Reading a binder against the strand of an Ig-like domain

The surface this binder covers is a stretch of beta-strand with loops on either side. Its middle is oily, its ends carry charged and polar residues, and its backbone is open to hydrogen bonds from a neighboring strand. It belongs to the SbsA Ig-like domain-containing protein from a Chloroflexota bacterium, and the sequence used here may be just one domain of it. The binder is a minibinder of 63 residues. Every structure and every binding effect below is a computational prediction; none comes from an experiment, so whether any of these designs really binds is unknown.

Target sequence: MLLGHGPTVLSFDVVPTAPGYQVRVKFDADLRPETVTTDTIKVRDSDGKLVISQIAFDPDNHTATLTLTLRPGSTYQLVVTTGVTDVNGVTMADEYHASLVISG

Starting binder sequence: MSRDRLRVKIEDRNGNPLRTRFDGDVLKLYNAAGTQVGMAEAPDDEELERLLAESGIYRVIPR

A model of the two together, with the target as the first chain:
Amino acid sequence: MLLGHGPTVLSFDVVPTAPGYQVRVKFDADLRPETVTTDTIKVRDSDGKLVISQIAFDPDNHTATLTLTLRPGSTYQLVVTTGVTDVNGVTMADEYHASLVISG
Amino acid sequence: MSRDRLRVKIEDRNGNPLRTRFDGDVLKLYNAAGTQVGMAEAPDDEELERLLAESGIYRVIPR
Repeated sequence: MLLGHGPTVLSFDVVPTAPGYQVRVKFDADLRPETVTTDTIKVRDSDGKLVISQIAFDPDNHTATLTLTLRPGSTYQLVVTTGVTDVNGVTMADEYHASLVISG
Repeated sequence: MSRDRLRVKIEDRNGNPLRTRFDGDVLKLYNAAGTQVGMAEAPDDEELERLLAESGIYRVIPR
């Protein structure tokens, strides 16, 4: 068992919702809820500007959900920073980056 | 220009008040427990208020 290597992102998805979109990020471990914030999980547009967002965390499913307005036909970058920390106090080893391509 | 405050109050979609703090051009939004649950970035306060109001994820209430 490799205790202490920190949480990792298992998957994410992007779901159209009212009023916009949700980006749901699932982790492989129990996280400290106070480390799941819009500072540690965020989305940037193609100019590098932060996209307005709200975050909620479901500890039972290890899932952080960002609610945000994304423009169809645009590309964004999901960033999960090393500030995300498991219940043992171990942070992510590396930042997680993914492109979010929003269909038009 | 601004006196460190928006001319509006911000609530989440459930009507809970959110506290605001600026960090450079980024508005950070905190719930009652002190957790940062939201953010918005805009070049000036007028655009920020417009962005928040048009976002559909925050309620913007004139003071």

In the starting model, the binder's fourth strand lies along the target strand. Binder Val37 and Met39 pair through their backbones with target Ile55 and Ser53. Met39 also touches target Thr38, Leu50 and Ile52. Target Ile52 is the hub: binder Ala40, Leu51, Leu52, Ser55, Ile57 and Tyr58 all rest against it. Around this oily center, binder Lys28 forms a salt bridge with target Asp39, Gln36 hydrogen-bonds to target Thr38 and Asp39, and the Glu41 side chain hydrogen-bonds to the backbone of target Leu50.

What does threonine do at position 58, in the mutant Tyr58Thr? Tyr58 sits in the binder's last loop, where it lies against target Ile52, Ser53 and Gln54, and its side chain hydrogen-bonds to the backbone of Ser53. Prediction: the mutant ranks far worse, and the starting design remains the running best. The model gives no dependable placement, so there are no new contacts to read. A likely reason is that threonine is too small to replace the aromatic ring.

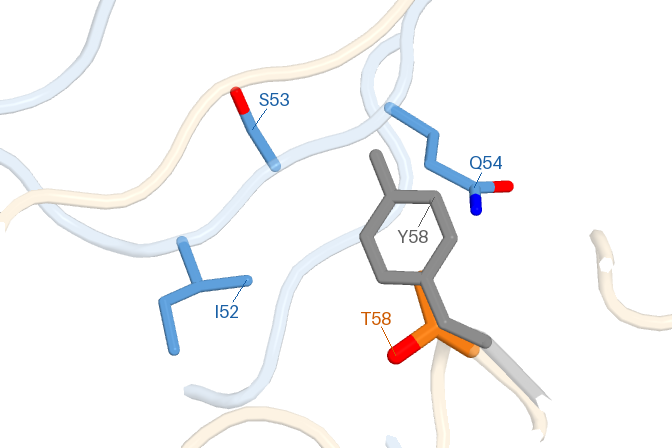
Close-up of Tyr58Thr, with the old side chain in gray, the new one in orange and target residues Ile52, Ser53 and Gln54 in blue. Only one of the repeated predictions is pictured each time, with dashes for its possible hydrogen bonds; only those that persist from model to model count as bonds in the text.

What if the same tyrosine becomes an oily residue instead, in Tyr58Ile? The contacts at stake are the same: target Ile52, Ser53 and Gln54, plus the hydrogen bond to the Ser53 backbone. Prediction: binding is greatly reduced, and the running best does not change. Again the modelled complex is too uncertain to interpret. Isoleucine is hydrophobic but has neither ring nor hydroxyl, so oiliness alone is probably not enough here.

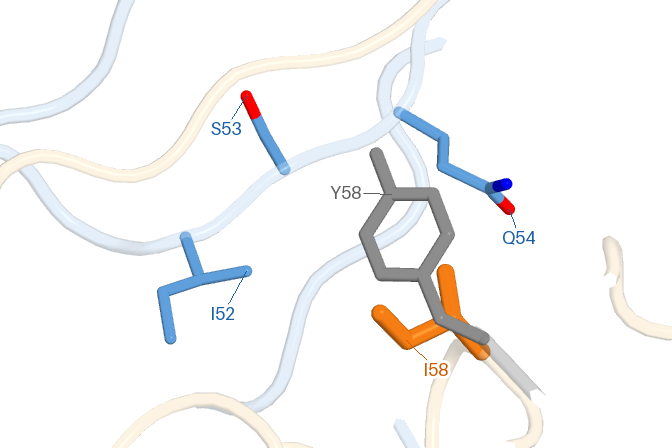
Close-up of Tyr58Ile, with target residues Ile52, Ser53 and Gln54.

What does a lysine do at position 35, in Thr35Lys? Thr35 is in the loop just before the fourth strand and has no lasting contact with the target. Prediction: the modelled interface improves, and Thr35Lys becomes the running best. The Lys35 side chain now hydrogen-bonds to the backbone of target Pro33 and Val36, while binder Arg13 loses its contact with target Pro19. The longer side chain probably helps by reaching a target loop that threonine leaves alone.

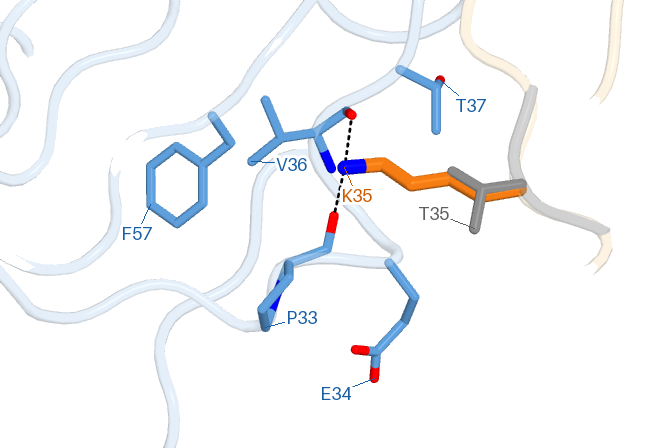
Close-up of Thr35Lys, with target residues Pro33, Glu34, Val36, Thr37 and Phe57.

How much does the size of Leu52 matter, as tested by Leu52Ala? This residue is in the binder's helix, resting against target Ile52. Prediction: the replacement weakens binding severely, and the running best stands. No trustworthy pose emerges. Alanine is also hydrophobic but much smaller, so lost bulk beside Ile52 is the likely problem.

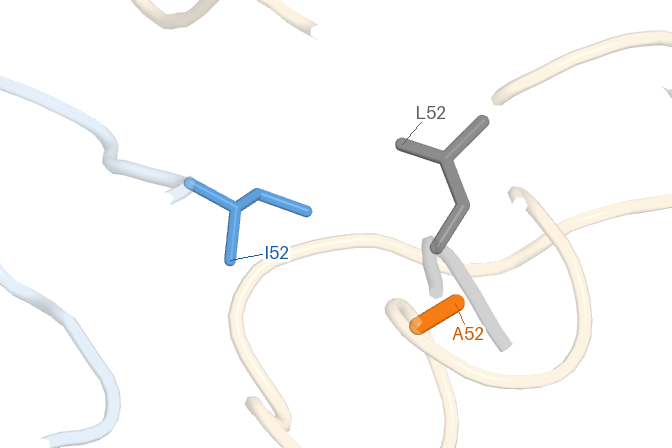
Close-up of Leu52Ala, the mutant laid onto the earlier design's pose, with target residue Ile52.

Can a charge sit at position 40, in Ala40Glu? Ala40 is on the fourth strand, its small side chain against target Ile52. Prediction: there is a large loss of binding, and the running best keeps its alanine. The model cannot place the mutant reliably. Glutamate is both larger and negatively charged, a poor match for an oily neighbor, which probably explains the drop.

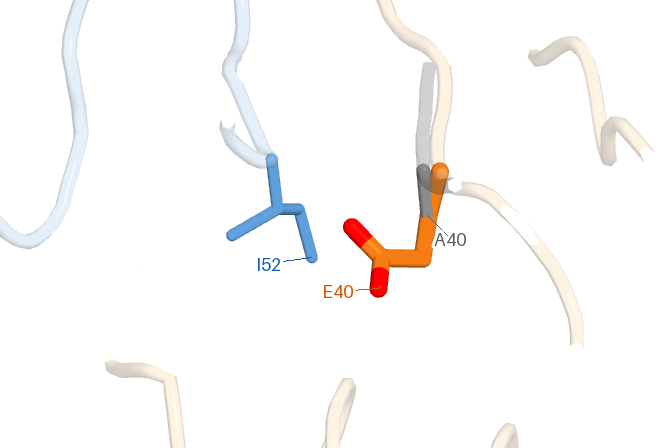
Close-up of Ala40Glu, with target residue Ile52.

What happens when three positions change together, in Lys35Thr + Met39Leu + Tyr58His? Lys35 holds the backbone of target Pro33 and Val36. Met39, on the fourth strand, touches target Thr38, Leu50 and Ile52 and pairs with the Ser53 backbone. Tyr58 contacts target Ile52, Ser53 and Gln54. Prediction: the mutant ranks far worse, and none of its replacements is kept. The binder moves to another part of the target. There Leu39 meets Phe12, Asp13, Val14 and Leu100 and pairs with the backbones of Ser99 and Val101, His58 hydrogen-bonds to Ser99, and Thr35 only grazes Tyr96. The contacts do not show which replacement causes the shift.

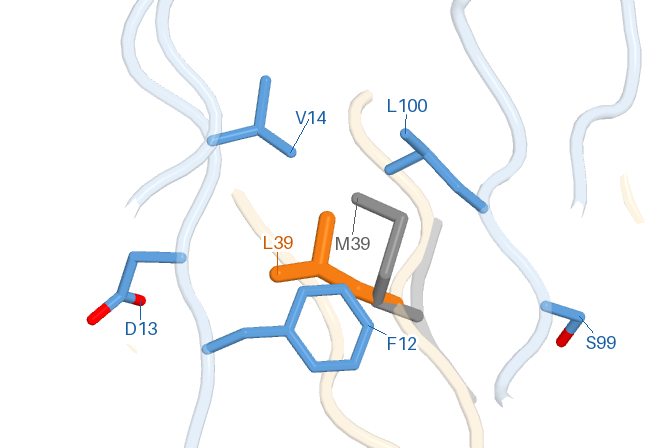
Close-up of Met39Leu from this triple mutant, the old binder laid onto the new pose, with target residues Phe12, Asp13, Val14, Ser99 and Leu100.

Does removing a charge at the rim matter, in Asp12Asn? Asp12 is in a binder loop and makes only marginal contact with target Gln54. Prediction: binding is essentially unchanged, and the running best keeps Asp12. Asn12 sits just as lightly near Gln54, although binder Tyr58 loses its own contact with that residue. A position with so little contact probably has little influence.

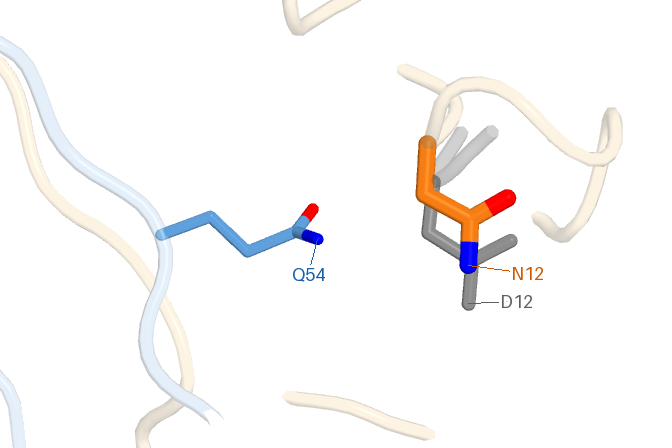
Close-up of Asp12Asn, with target residue Gln54.

What does leucine do at position 39 by itself, in Met39Leu? In the running best, Met39 touches target Thr38, Leu50 and Ile52 and pairs with the Ser53 backbone. Prediction: this mutant ranks better and becomes the running best, now with Lys35 and Leu39. Leu39 keeps Thr38, Leu50 and the backbone pairing but gives up Ile52. Elsewhere, binder Val26 gains target Leu50, Glu41 gains Lys49, and Gln36 loses Thr37. Leucine on its own therefore does not account for the earlier triple mutant's failure. It stays hydrophobic, but these mixed contact changes do not fully explain the gain.

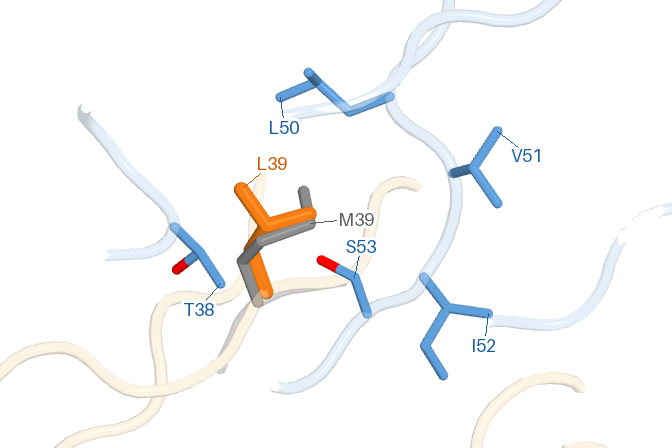
Close-up of Met39Leu, with target residues Thr38, Leu50, Val51, Ile52 and Ser53.

What if two acids are added away from the target while the tyrosine loses its hydroxyl, in Asn14Asp + Thr20Glu + Tyr58Phe? Asn14, in a loop, and Thr20, on the second strand, have no lasting target contact. Tyr58 touches target Ile52 and Gln54 and hydrogen-bonds to the Ser53 backbone. Prediction: binding is improved, and all three replacements join the running best. Asp14 and Glu20 still do not engage the target. Phe58 gives up the hydrogen bond but lies against Ile52, Ser53 and Gln54. The Glu41 backbone gains a hydrogen bond to target Lys49, and Ile57 trades Thr67 for Ser53. Keeping the aromatic ring probably keeps this site filled, but the gain cannot be assigned to any one replacement.

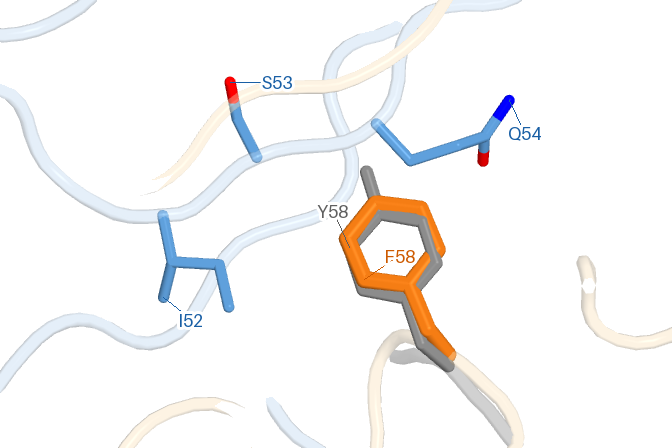
Close-up of Tyr58Phe, with target residues Ile52, Ser53 and Gln54.

Can the end of the interface absorb Gly38Asp + Ile57Arg + Phe58Ile? The backbone of Gly38, on the fourth strand, hydrogen-bonds to target Thr38. Ile57, in the last loop, touches target Ile52, Ser53 and Leu68, and Phe58 covers Ile52, Ser53 and Gln54. Prediction: the modelled interface deteriorates sharply, and the running best is retained. No reliable pose remains. Isoleucine at 58 already fails alone in an earlier background, so it may contribute, but the shares of the three cannot be separated.

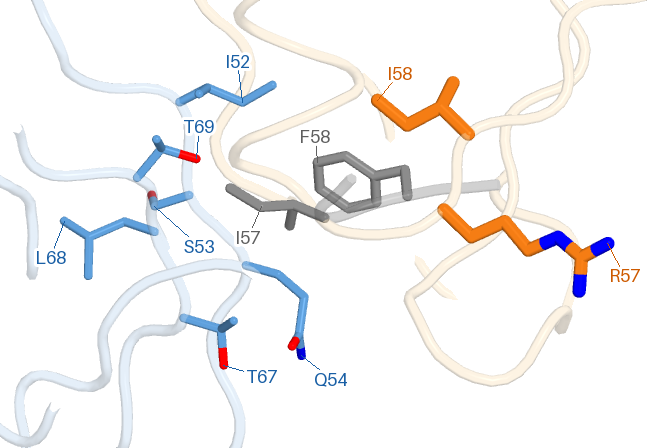
Close-up of Ile57Arg and Phe58Ile, the mutant laid onto the earlier design's pose, with target residues Ile52, Ser53, Gln54, Thr67, Leu68 and Thr69.

What about reshaping the oily contacts with Leu51Phe + Ile57Leu + Phe58Ser? Leu51, in the helix, rests on target Ile52; Ile57 touches Ile52, Ser53 and Leu68; Phe58 touches Ile52, Ser53 and Gln54. Prediction: a large loss, with nothing carried forward. The mutant has no pose worth interpreting. Serine is small and polar where a ring had been, a plausible cause, though the other two changes are not cleared.

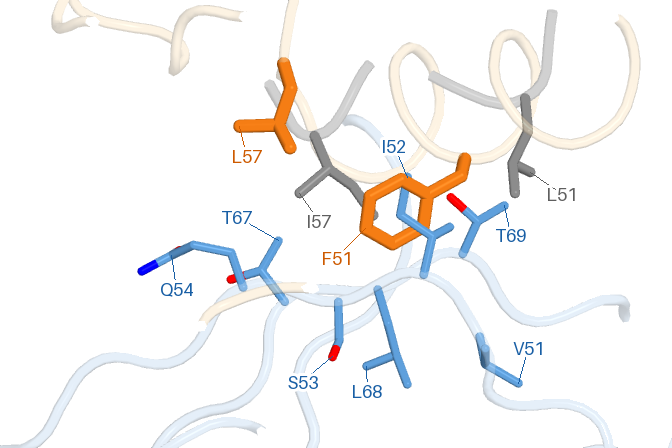
Close-up of Ile57Leu and Leu51Phe, the mutant laid onto the earlier design's pose, with target residues Val51, Ile52, Ser53, Gln54, Thr67, Leu68 and Thr69.

Can proline stand in for the ring, in Phe58Pro? Phe58 lies against target Ile52, Ser53 and Gln54. Prediction: binding is strongly reduced, and phenylalanine stays in the running best. Pro58 keeps only slight contact with Ile52 and Gln54. Its neighbor Ile57 shifts too, gaining target Gln54 and Thr67 but losing Ile52 and Ser53. Proline is smaller and not aromatic, so it probably covers too little of this surface.

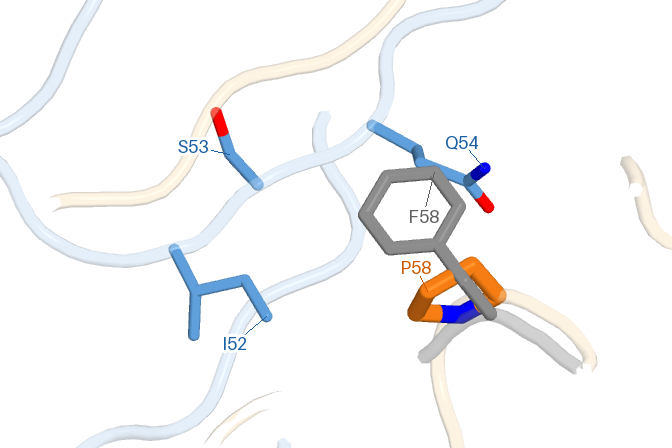
Close-up of Phe58Pro, with target residues Ile52, Ser53 and Gln54.

What does a negative charge do next door, in Ile57Glu? Ile57 touches target Ile52, Ser53 and Leu68. Prediction: the mutant ranks far worse, and the running best holds. The binder is placed differently on the target, with Glu57 now against Ser99. A charged side chain suits neither Ile52 nor Leu68, which probably disfavors the original arrangement.

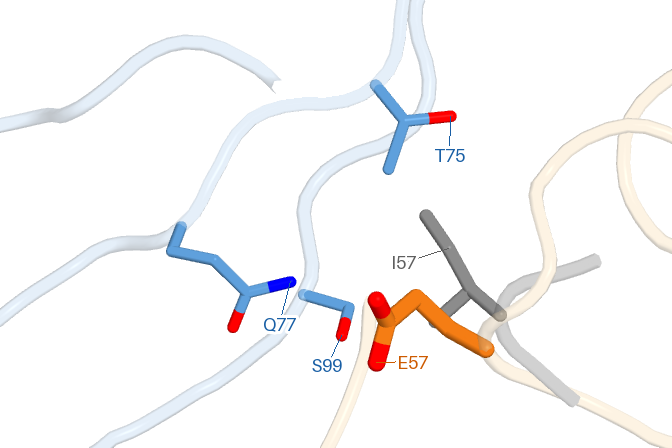
Close-up of Ile57Glu, the old binder laid onto the new pose, with target residues Thr75, Gln77 and Ser99.

Is a polar but uncharged residue tolerated there, in Ile57Asn? The starting contacts are again target Ile52, Ser53 and Leu68. Prediction: this replacement weakens binding greatly, and Ile57 is kept. The pose changes here as well, and Asn57 touches and hydrogen-bonds to target Ser99. Charge is therefore not needed to cause the loss; polarity at an oily contact is probably enough.

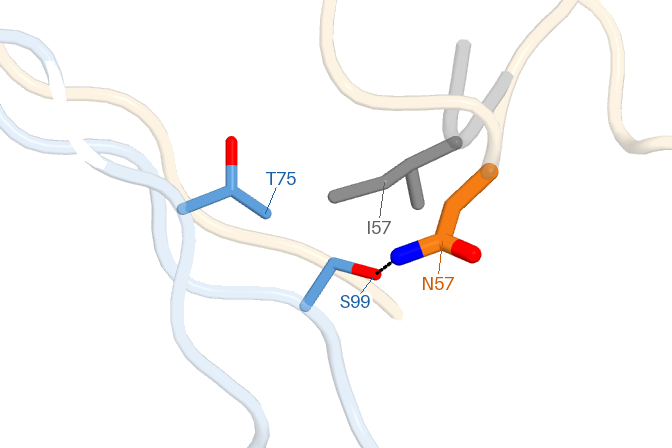
Close-up of Ile57Asn, the old binder laid onto the new pose, with target residues Thr75 and Ser99.

How particular is position 39 about its oily side chain, as tested by Leu39Val? Leu39 touches target Thr38 and Leu50 and pairs with the Ser53 backbone. Prediction: binding is about the same, and the running best keeps leucine. Val39 retains Thr38 and the backbone pairing but loses Leu50. Binder Ile57 gains target Gln54 and Thr67, while the Glu41 backbone loses its hydrogen bond to Lys49. Valine is smaller but still hydrophobic, which may be why the change is tolerated.

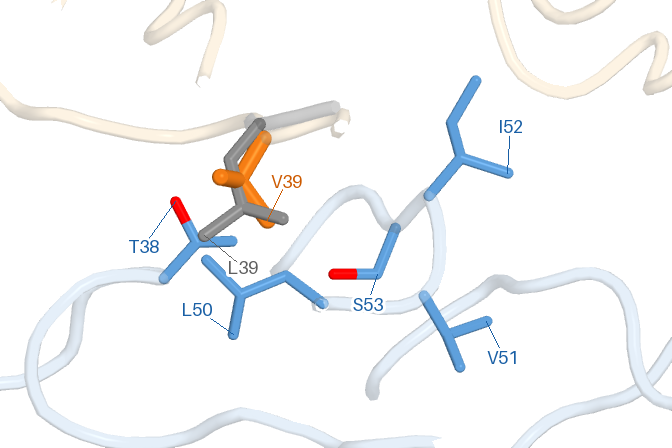
Close-up of Leu39Val, with target residues Thr38, Leu50, Val51, Ile52 and Ser53.

What does aspartate do at position 38 alone, in Gly38Asp? Gly38 has no side chain, and its backbone hydrogen-bonds to target Thr38. Prediction: the modelled interface deteriorates badly, and glycine stays. The placement becomes unreliable. This single replacement is enough to spoil the design, so it could account for the earlier triple mutant that contained it. The added bulk and charge are the likely trouble.

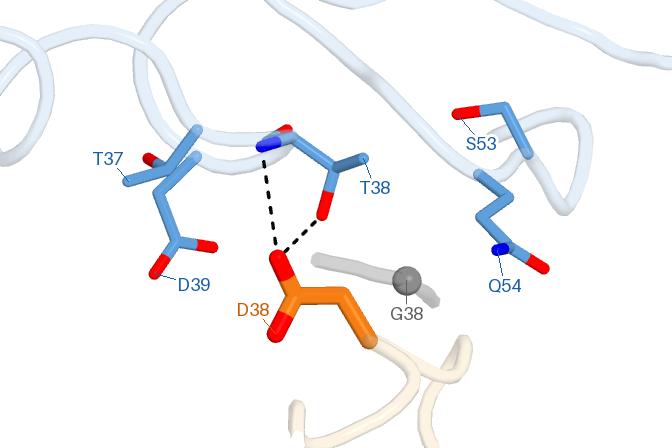
Close-up of Gly38Asp, with target residues Thr37, Thr38, Asp39, Ser53 and Gln54.

Is the lysine's polar end essential, as probed by Lys35Ile + Pro43Ala + Glu54Ala? Lys35 hydrogen-bonds to the backbone of target Pro33 and Val36 and touches Thr37. Pro43, in a loop, and Glu54, in the helix, have no lasting target contact. Prediction: there is no clear gain or loss, and the running best is unchanged. Ile35 now touches target Glu34 instead, and the two alanines stay clear of the target. Binder Glu47 gains a salt bridge with target Lys49, and Ile57 reaches Gln54. These new contacts may offset the lost hydrogen bonds, though the combination hides each effect.

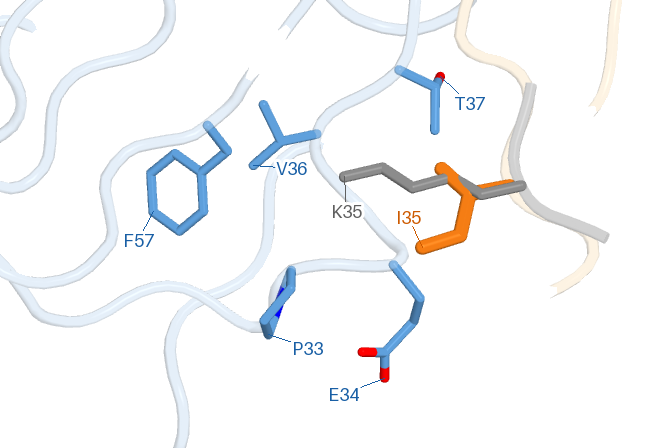
Close-up of Lys35Ile, with target residues Pro33, Glu34, Val36, Thr37 and Phe57.

Can the strand and helix take Gly38Pro + Glu41Asn + Leu51Val? The Gly38 backbone bonds to target Thr38. Glu41 touches target Lys49 and Leu50, with its backbone bonded to Lys49 and its side chain to the Leu50 backbone. Leu51 rests on Ile52. Prediction: the mutant ranks far worse, and the running best is untouched. No dependable complex is modelled. Proline stiffens a backbone where glycine is flexible, a plausible cause that this combination cannot isolate.

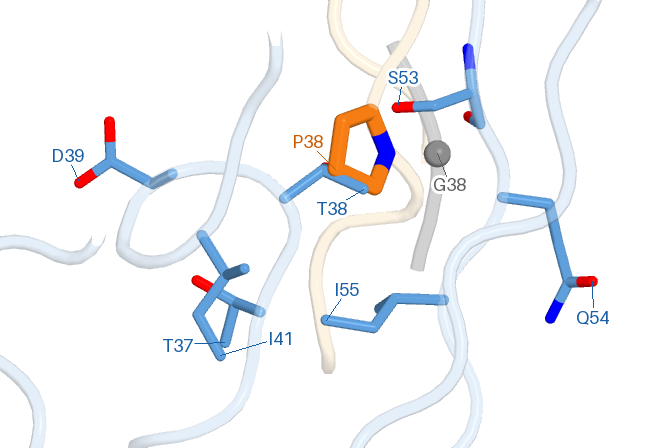
Close-up of Gly38Pro, the mutant laid onto the earlier design's pose, with target residues Thr37, Thr38, Asp39, Ile41, Ser53, Gln54 and Ile55.

What if polar and oily roles are swapped, in Leu39Asn + Glu41Ile + Phe58Val? Leu39 touches target Thr38 and Leu50 and pairs with Ser53. Glu41 contacts and hydrogen-bonds to Lys49 and Leu50. Phe58 covers Ile52, Ser53 and Gln54. Prediction: binding is severely reduced, and no replacement is adopted. The pose cannot be trusted. The mutant loses an oily strand residue, an acid and an aromatic ring at once, so no single cause can be named.

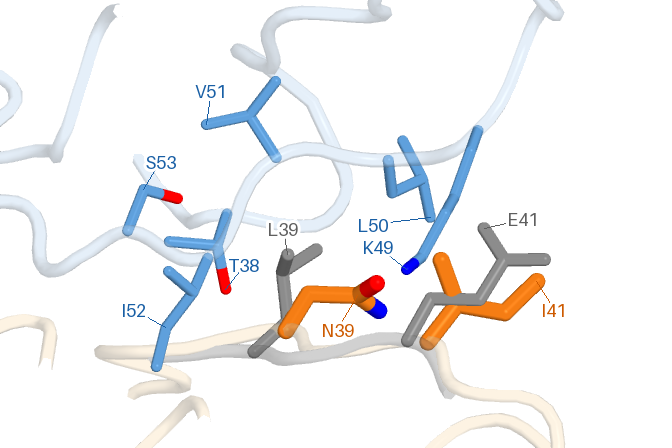
Close-up of Leu39Asn and Glu41Ile, the mutant laid onto the earlier design's pose, with target residues Thr38, Lys49, Leu50, Val51, Ile52 and Ser53.

The overall best is therefore the starting design with Thr35Lys + Met39Leu + Asn14Asp + Thr20Glu + Tyr58Phe, predicted to rank far better than the start.

Final binder sequence: MSRDRLRVKIEDRDGNPLRERFDGDVLKLYNAAGKQVGLAEAPDDEELERLLAESGIFRVIPR

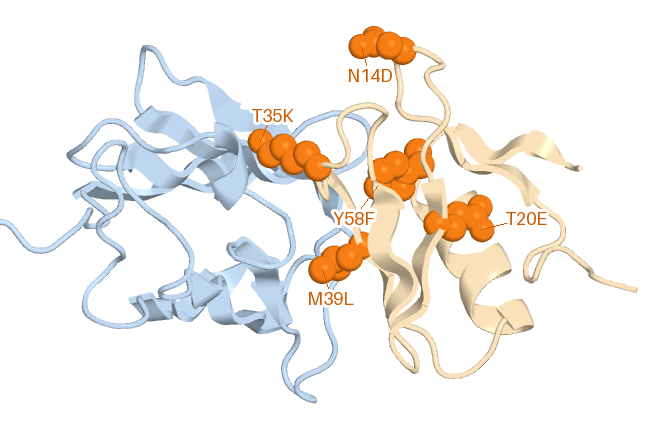
The whole final complex, target in pale blue and binder in pale orange, with the side chains that differ from the start as orange spheres.

What does this target want from a binder? The predictions favor a strand paired with the target's own, and oily side chains gathered around target Ile52. Position 58 favors an aromatic residue: tyrosine and phenylalanine both appear in running bests, while threonine, isoleucine and proline each fail alone. Serine, valine and histidine appear only in failing combinations. Position 57 favors isoleucine; glutamate and asparagine each fail alone, while arginine and leucine are tested only in failing groups.

On the strand, position 39 favors a hydrophobic residue, with leucine ahead of methionine and valine about level with leucine. Position 38 favors glycine: aspartate fails alone, and proline fails in a group. Position 40 favors small and uncharged alanine over glutamate. In the helix, Leu52 is costly to trim to alanine when tested, even though it is not among the final model's target contacts. Leu51 still touches Ile52, but its replacements come only in failing combinations.

Around the rim, polar contacts suit the polar and charged parts of the target. Lys28 meets Asp39, Gln36 meets Thr38 and Asp39, and Glu41 meets Lys49 and Leu50, though Glu41 is changed only alongside other residues and the first two are never changed. Lysine at 35 is favored over threonine, but isoleucine holds level in a combined mutant, so its hydrogen bonds may not be essential. The clearest things to avoid are charged or polar groups at position 57, a charge at position 40 or 38, and the loss of the aromatic ring at position 58.